The target is PqqD, the pyrroloquinoline quinone biosynthesis peptide chaperone, from Alphaproteobacteria; the sequence shown may be one domain of it.

Target sequence: MTAQAPIGSDSKPRLPRGVRLKYDETRGEWLLLAPERVIKLDSIAVEILKRCDGNAGFDAIVDDLVAQFSAERGRVETDVRALLGELAAKRMVDL
Starting binder sequence, 86 residues: QNQRAIDEALLVIEAFLKQIKENPGDFSAEEWVEKIVRLRKRYLRQGLLSDETRRGLRQLLREVAKVHGISEAEVRRMAIEAWRAQ

Folding the sequences together gives this model.
């Protein structure tokens, strides 16, 4: 799965310069805004991206989400990996 | 008939324009122009270059010139160079 290449445990995801997580009051939804793209986010994506601050590693993000939402780790890891892989391919996240 | 996709493209252009106005220092003029050109190439490939989207893309370039204090002629030169490089 080259489009969703493995994210290393030492990866510290962050939003690139000019990319912002923003609530759109007009549409009533969360957006990931870059100059060239606007991506609508569901609540799970928002929670993942809130933790992409350039300081937390992949496993730390997963562990925090598992703890906060009492979720199954394998499922959370799969969801985080899929989202970050997709966004990295669109240059909406730095890994 | 691609009107819904054109409307979505116009919303992206509108959001782009606000980012230039509100956060001009996020990127250099050259970097802003590169992003505008990349967006234009994407819309060209998707069949989304209408009179309205072309006008919006030109407005983005004019705004870069304004917020960075450079001439529209210089921004146009940057756009030609970015187009060739991409």
């Amino acid at each position: 799965m080259t489009a969703q290449a493995p994210i290393g445990s030492d990866s510290k995801p962050r939003l690139p310069r000019g990319v912002r997580l923003k609530y759109d009051e007009t549409r009533g939804e969360w957006l990931l805004l870059a100059p060239e793209r606007v991506i609508k986010l569901d609540s799970i994506a928002v929670e993942i991206l809130k933790r992409c601050d350039g300081n937390a590693g992949f496993d730390a993000i997963v562990d925090d989400l598992v703890a906060q939402f009492s979720a199954e780790r394998g499922r959370v890891e799969t969801d985080v990996r899929a989202l970050l892989g997709e966004l990295a391919a669109k240059r909406m996240v730095d890994l | 008939q691609n009107q819904r996709a054109i409307d979505e493209a116009l919303l992206v252009i509108e959001a782009f324009l606000k980012q230039i106005k509100e956060n001009p220092g996020d990127f250099s003029a050259e970097e802003w122009v590169e992003k505008i050109v990349r967006l234009r190439k994407r819309y060209l490939r998707q069949g989304l270059l209408s009179d309205e989207t072309r006008r919006g893309l030109r407005q983005l370039l004019r705004e870069v010139a304004k917020v960075h204090g450079i001439s529209e002629a210089e921004v146009r030169r940057m756009a030609i160079e970015a187009w060739r490089a991409q």

Every structure and every outcome described here is a computational prediction from a structural model, likely to hold but not measured in any experiment.

Trial 1 pairs two mutations in the binder, V12A on the first helix and F27Y in the loop between the first and second helices. The modelled interface deteriorates sharply, and the parent stays as it is. In the parent, the binder's Phe27 rests against the target's Arg17 and Gly18, while Val12 only grazes the target around Val38. With both mutations present, the model no longer settles on one way of binding, so the new contacts cannot be read. A plausible reason is that Tyr27 brings a polar hydroxyl to a spot filled by a purely nonpolar ring, but the loss of bulk at position 12 may matter as much.

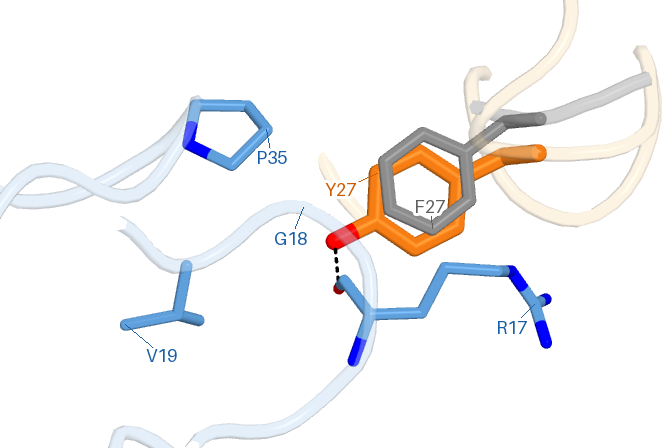
F27Y in the binder, with the old side chain in gray, the new one in orange and the target's Arg17, Gly18, Val19 and Pro35 in blue. Only one of the repeated predictions is pictured each time, with dashes for its possible hydrogen bonds; the text follows the consensus of the predictions, so the two can differ.

Trial 2 combines N23H, in the same loop, with V67A on the third helix. The modelled interface improves, and both mutations are carried into the parent. Asn23 hydrogen-bonds to the target's Arg20 and lies against it, and His23 does the same. Position 67 has no steady contact with the target before or after. The listed contacts therefore do not explain the gain. The larger, aromatic histidine may cover Arg20 better, though V67A could contribute from within the binder.

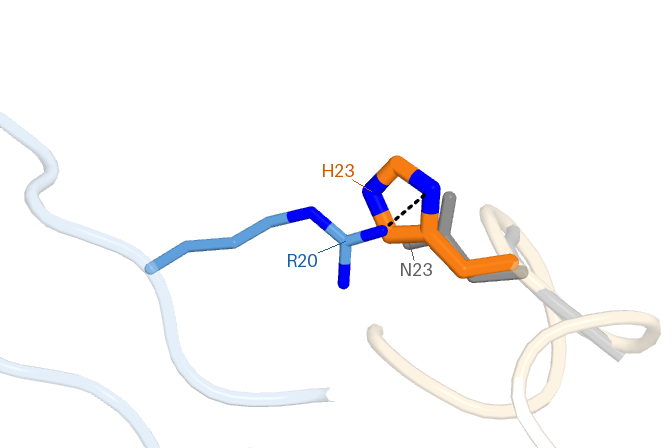
N23H in the binder's loop, beside the target's Arg20.

Trial 3 changes two residues of the first helix, L11I and F16Y. The modelled interface deteriorates sharply, so the parent keeps Leu11 and Phe16. Phe16 packs against the target's Pro35 and Glu36, whereas Leu11 makes only slight contact with Arg27. The double mutant has no reliably predicted placement on the target. The added hydroxyl of Tyr16 probably suits the contact with Pro35 less well than a plain ring does, but the trial cannot separate this from the change at position 11.

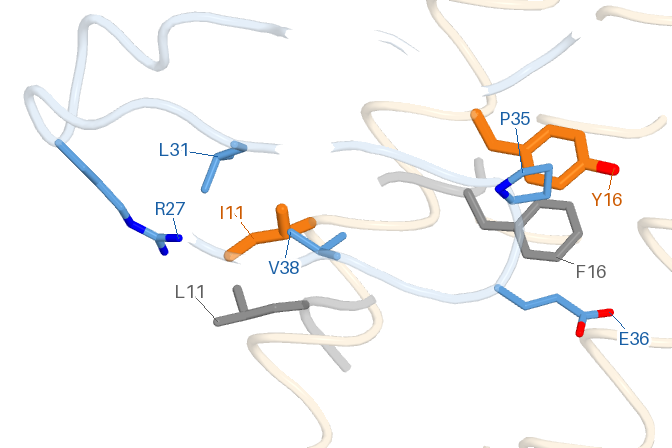
F16Y and L11I on the binder's first helix, with the target's Arg27, Leu31, Pro35, Glu36 and Val38.

Trial 4 makes a single mutation, D26A, in the loop. The modelled interface deteriorates sharply, and the parent is unchanged. Asp26 does two jobs there: its backbone hydrogen-bonds to the target's Arg17, and its acidic side chain forms a salt bridge with the target's Arg20. Alanine still has a backbone but no charge. The likeliest reason for the loss is the missing salt bridge, and without it the model cannot place the binder with confidence.

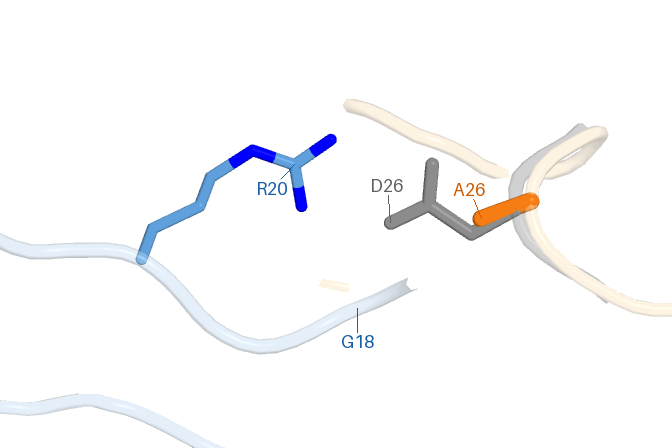
D26A in the binder's loop, laid onto the earlier design's pose, with the target's Gly18 and Arg20.

Trial 5 is E22D, near the end of the first helix. The modelled interface stays about the same, and the parent keeps Glu22. Glu22 forms a salt bridge with the target's Lys22. Aspartate carries the same charge on a shorter side chain and makes no steady contact, presumably because it falls short of the lysine. Since losing this salt bridge costs almost nothing, it appears to add little to the predicted binding.

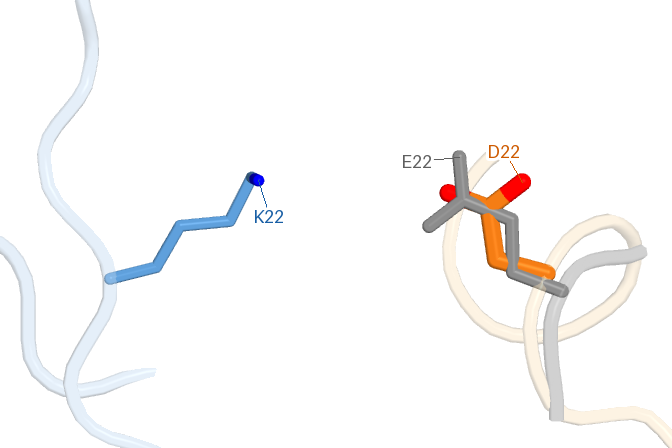
E22D on the binder's first helix, facing the target's Lys22.

Trial 6 is R42L, on the second helix. Here too the modelled interface is essentially unchanged, and Arg42 remains in the parent. The side chain of Arg42 hydrogen-bonds to the backbone of the target's Glu36, but it also sits near the like-charged Arg37. Leu42 makes no steady contact with the target. One reading is that losing the hydrogen bond is offset by relief from the neighbouring positive charge.

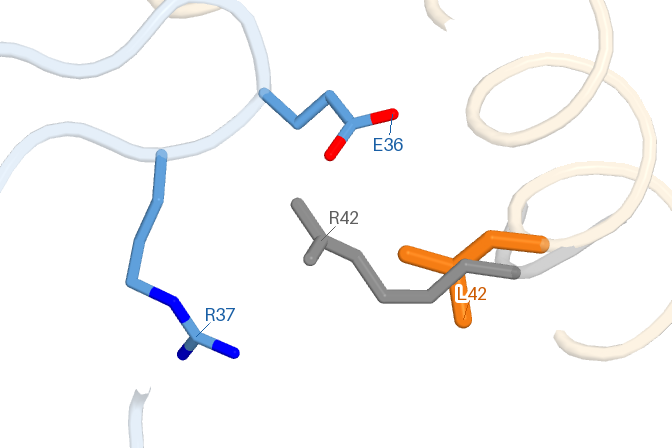
R42L on the binder's second helix, near the target's Glu36 and Arg37.

Trial 7 joins L11R on the first helix to L39Y on the second. The modelled interface deteriorates sharply, and the parent stands. Arg11 reaches the target, lying against Arg27 and forming a salt bridge with Glu29, and Tyr39 packs on Glu36, which Leu39 only brushes. Meanwhile the binder's Arg38 loses its packing on Glu36. More contacts do not make a better interface here. The positive charge of Arg11 so close to the target's Arg27 is a probable cost, but the part played by Tyr39 is unknown.

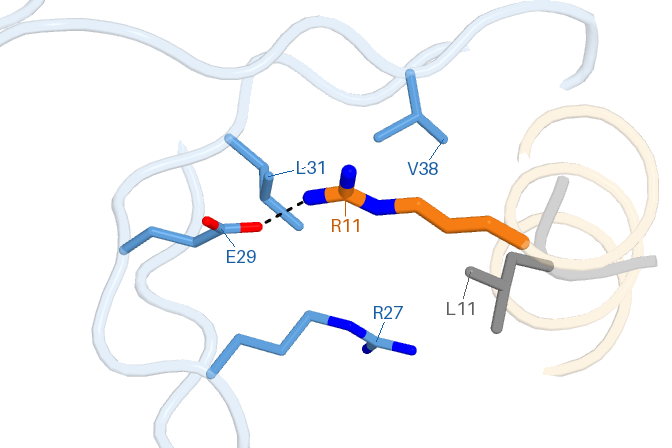
L11R on the binder's first helix, with the target's Arg27, Glu29, Leu31 and Val38.

Trial 8 brings back D26A, now together with K35F on the second helix. The modelled interface deteriorates, and neither mutation is kept. Ala26 again lacks the salt bridge to the target's Arg20. Phe35 packs on Gly18 and Pro35 of the target, where the binder's Lys35 packs on Pro35 and Glu36. The whole binder also shifts, and His23 loses its contacts with Arg20. The missing acid at position 26 again looks like a likely cause, while the effect of Phe35 cannot be judged separately.

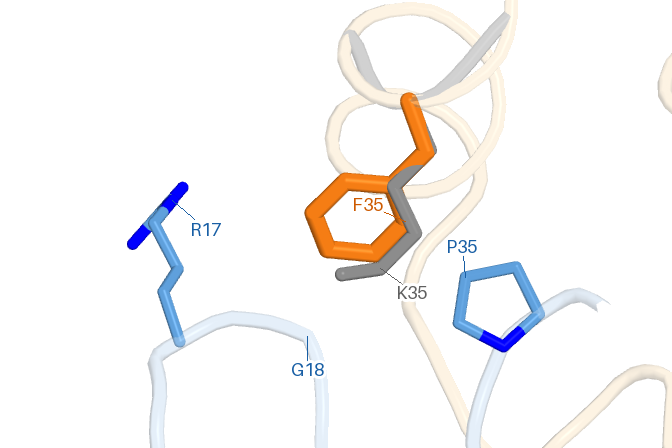
K35F on the binder's second helix, with the old binder laid onto the new pose and the target's Arg17, Gly18 and Pro35.

Trial 9 couples Q19M on the first helix with F27Q in the loop. The modelled interface deteriorates sharply, and the parent is retained. The side chain of Gln19 hydrogen-bonds to the backbone of the target's Ala34, and Phe27 covers Arg17 and Gly18. The pair of mutations removes an amide from the first site and an aromatic ring from the second, and the prediction of how the binder sits becomes unreliable. Both losses are plausible causes, and nothing here tells them apart.

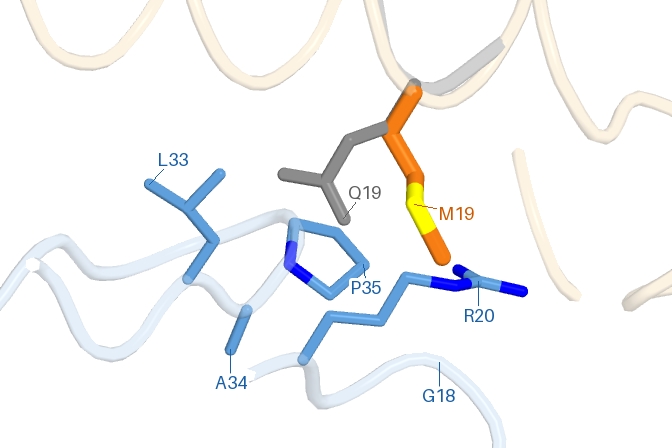
Q19M on the binder's first helix, laid onto the earlier design's pose, with the target's Gly18, Arg20, Leu33, Ala34 and Pro35.

Trial 10 is a lone charge reversal, E31R, on the second helix. The modelled interface deteriorates, and Glu31 stays in the parent. Glu31 forms a salt bridge with the target's Arg17. Arg31 makes no steady contact, although the binder's Asp26 now packs on Arg17. The simplest inference is that an attraction between opposite charges has been exchanged for repulsion between like ones.

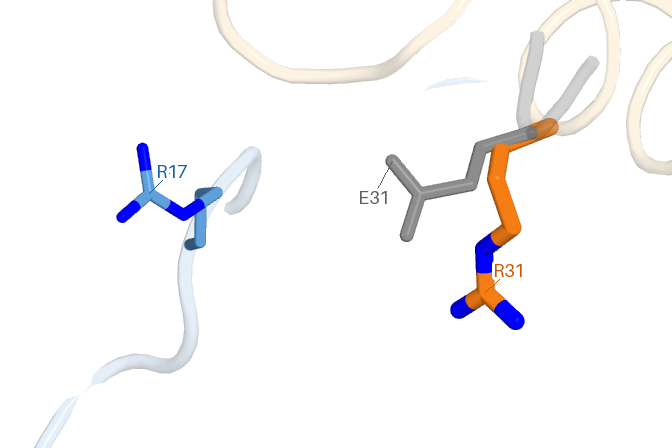
E31R on the binder's second helix, opposite the target's Arg17.

Trial 11 sets Q19K on the first helix alongside R42W on the second. The modelled interface deteriorates sharply, leaving the parent in place. Both original side chains hydrogen-bond to the target's backbone, Gln19 at Ala34 and Arg42 at Glu36. The model finds no dependable arrangement for the double mutant. Because R42L alone changes little, losing Arg42 is unlikely to be the whole story. Lys19 puts a positive charge near the target's Arg20, which may hurt, though the bulk of Trp42 may also be at fault.

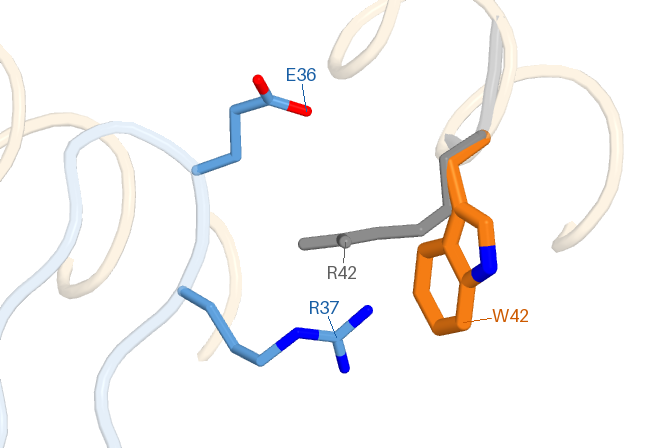
R42W on the binder's second helix, laid onto the earlier design's pose, with the target's Glu36 and Arg37.

Trial 12 places Q19W on the first helix and W32Y on the second. The modelled interface deteriorates, and both original residues stay. Trp19 spreads over the target's Gly18, Arg20, Leu33, Ala34 and Pro35, but the hydrogen bond to Ala34 is gone. Tyr32 makes only slight contact with the target's Pro35, on which Trp32 packs firmly. Elsewhere, the binder's Arg38 loses its salt bridge with Glu36. Perhaps the large ring at position 19 displaces its neighbours, while the smaller one at 32 fills less space.

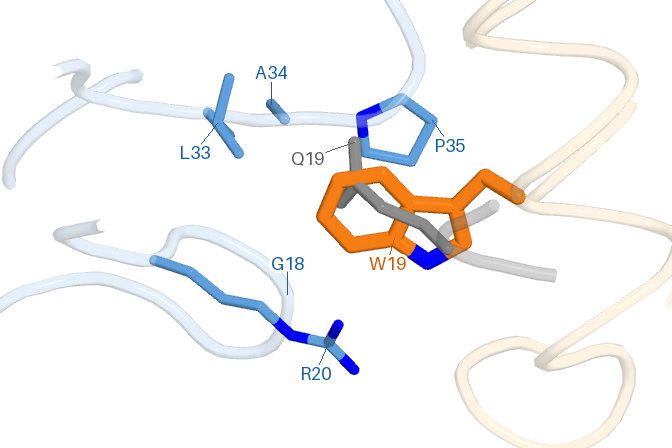
Q19W on the binder's first helix, with the target's Gly18, Arg20, Leu33, Ala34 and Pro35.

Trial 13 pairs L11Q on the first helix with K35N on the second. The modelled interface deteriorates sharply, and the parent does not change. Gln11 makes no steady contact, and Asn35 still packs on the target's Pro35 but not on Glu36. The binder moves as a whole, giving up the hydrogen bonds from Gln19 to Ala34 and from His23 to Arg20. A shorter, uncharged side chain at position 35 may hold the acidic Glu36 less well, but L11Q could equally start the shift.

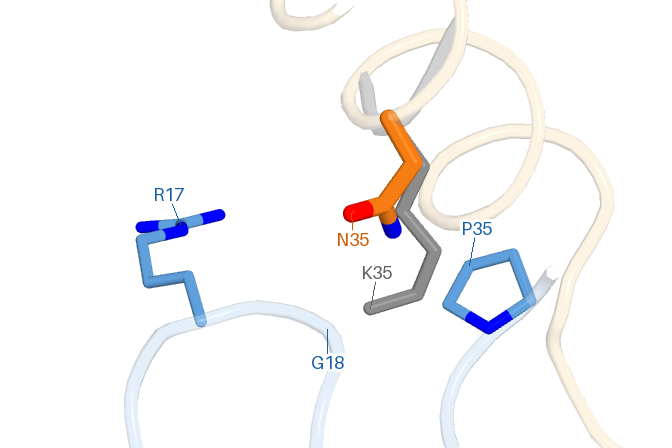
K35N on the binder's second helix, with the old binder laid onto the new pose and the target's Arg17, Gly18 and Pro35.

Trial 14 combines F16W and K18Q, both on the first helix. The modelled interface deteriorates sharply, and the parent keeps Phe16 and Lys18. Phe16 packs on the target's Pro35 and Glu36, while Lys18 has no steady contact to lose. The model cannot fix the position of the double mutant. Tryptophan is probably too large for the space that phenylalanine occupies, though K18Q has not been tested by itself.

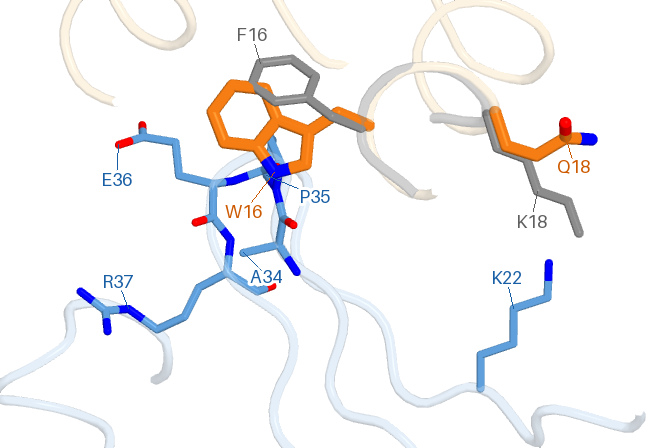
F16W and K18Q on the binder's first helix, laid onto the earlier design's pose, with the target's Lys22, Ala34, Pro35, Glu36 and Arg37.

Trial 15 is a single mutation on the first helix, A15F. The modelled interface improves, and Phe15 joins the parent. Ala15 makes only faint contact with the target's Val38, while Phe15 packs on Leu31, Leu33 and Val38. Nearby, Val12 now packs on Glu36, and Glu14 forms a salt bridge with Arg27. Glu22 loses its salt bridge with Lys22, a change that already seemed cheap in trial 5. The gain fits a large nonpolar ring covering a greasy patch that alanine leaves open.

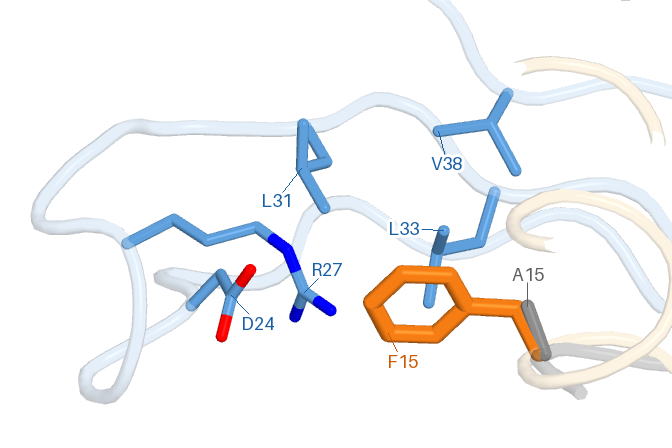
A15F on the binder's first helix, with the target's Asp24, Arg27, Leu31, Leu33 and Val38.

Trial 16 alters that residue and its neighbour, F15M and F16I. The modelled interface deteriorates, and both phenylalanines remain. The contacts hardly explain it: Met15 still packs on the target's Leu31, Leu33 and Val38, and Ile16 still packs on Pro35 and Glu36. Only Val12 loses a contact, with Glu36, while several other residues gain some. Both mutations replace a flat aromatic ring with an aliphatic chain, which may fill the same space less well.

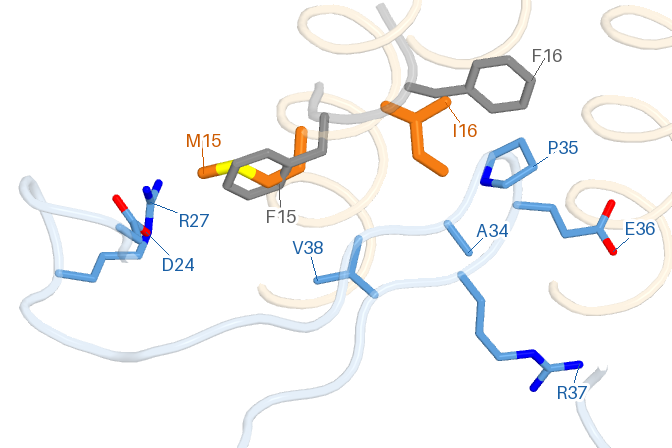
F15M and F16I on the binder's first helix, with the target's Asp24, Arg27, Ala34, Pro35, Glu36, Arg37 and Val38.

Trial 17 joins E8Q, near the start of the first helix, to T53I on the third. The modelled interface improves, and both mutations enter the parent. Glu8 has no steady contact with the target, whereas the side chain of Gln8 hydrogen-bonds to the backbone of the target's Val38. Leu11 now packs on Arg27, and Phe15 also reaches Asp24. Position 53 does not touch the target in either design. The new hydrogen bond is the likeliest source of the gain, but a contribution from T53I is not excluded.

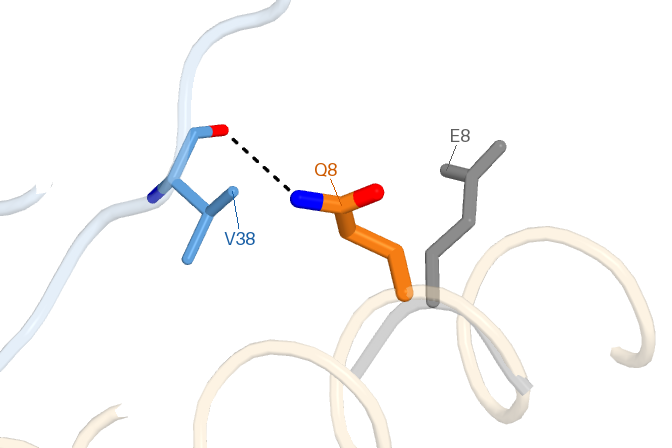
E8Q on the binder's first helix, beside the target's Val38.

Trial 18 is L44R, on the second helix. The modelled interface stays about the same, and the parent keeps Leu44. Neither leucine nor arginine makes a steady contact with the target at this position. That probably explains why even a change from nonpolar to charged has so little effect.

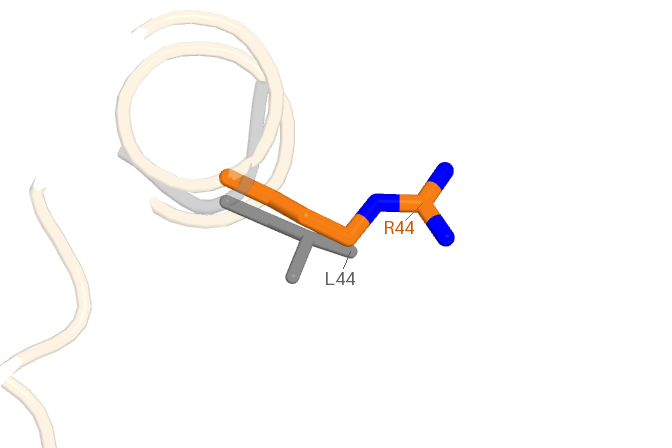
L44R on the binder's second helix, where no target residue is close enough to be drawn.

Trial 19 combines Q8F and F15P on the first helix. The modelled interface deteriorates sharply, and the parent holds. The mutations remove the side chain that hydrogen-bonds to the target's Val38 and the ring that packs on Asp24, Leu31, Leu33 and Val38. No trustworthy placement remains. Proline tends to break helices, so F15P is a probable cause, although Q8F may add to the damage.

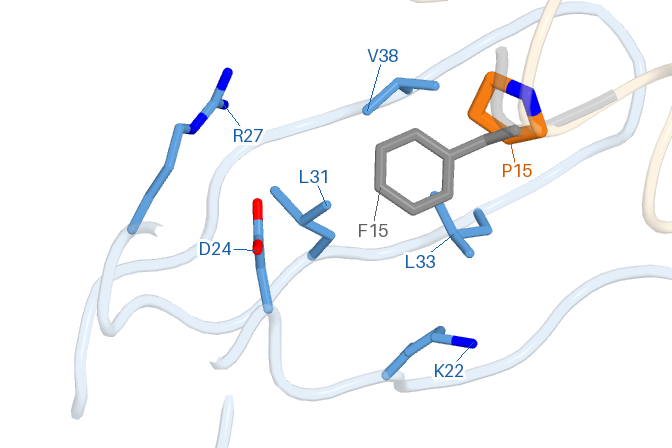
F15P on the binder's first helix, with the target's Lys22, Asp24, Arg27, Leu31, Leu33 and Val38.

The best design overall is the parent left by trial 17. It carries E8Q, A15F, N23H, T53I and V67A, and its modelled interface is far better than that of the starting design.

Final binder sequence: QNQRAIDQALLVIEFFLKQIKEHPGDFSAEEWVEKIVRLRKRYLRQGLLSDEIRRGLRQLLREVAKAHGISEAEVRRMAIEAWRAQ

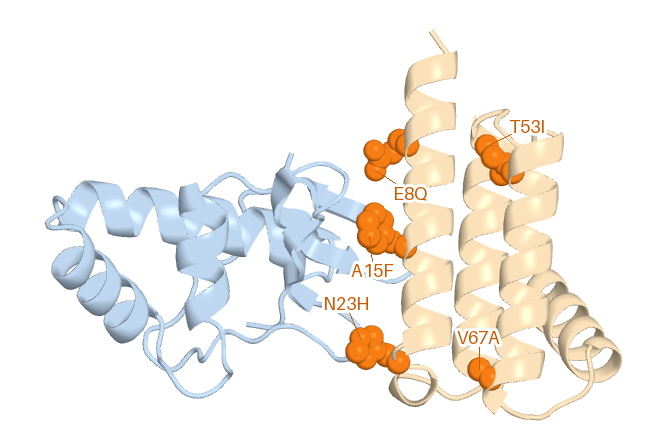
The whole final complex, with the target in pale blue, the binder in pale orange and the side chains that differ from the start as orange spheres.

For this target, the predictions favor a binder whose first helix lays nonpolar side chains along the strands while acids from the loop and second helix meet the arginines. Position 15 gives the clearest lesson: phenylalanine over the target's Leu31, Leu33 and Val38 beats alanine when changed alone. Phenylalanine also looks best at 16, against Pro35, and at 27, against Arg17 and Gly18; every replacement tried at either position came in a losing pair.

Charge matters just as much. The binder's Asp26 should stay acidic for the target's Arg20, and Glu31 for Arg17; single mutations support both. Glutamine at 19, bonded to the backbone of Ala34, outlasts methionine, lysine and tryptophan, and glutamine at 8 appears useful at Val38, though all of these were tested in pairs. Histidine at 23 is favored beside Arg20 with similar caution. The binder's Trp32 and Lys35 are best kept against the target's Pro35, and its Leu11 near the target's Arg27, again on paired evidence.

Some positions tolerate change: E22D, R42L and L44R each make little difference alone. What to avoid is positive charge facing the target's arginines, as E31R shows directly and L11R suggests, along with polar or oversized replacements for the packed phenylalanines and, probably, proline within the first helix. Extra contacts alone are no guarantee of a better predicted interface.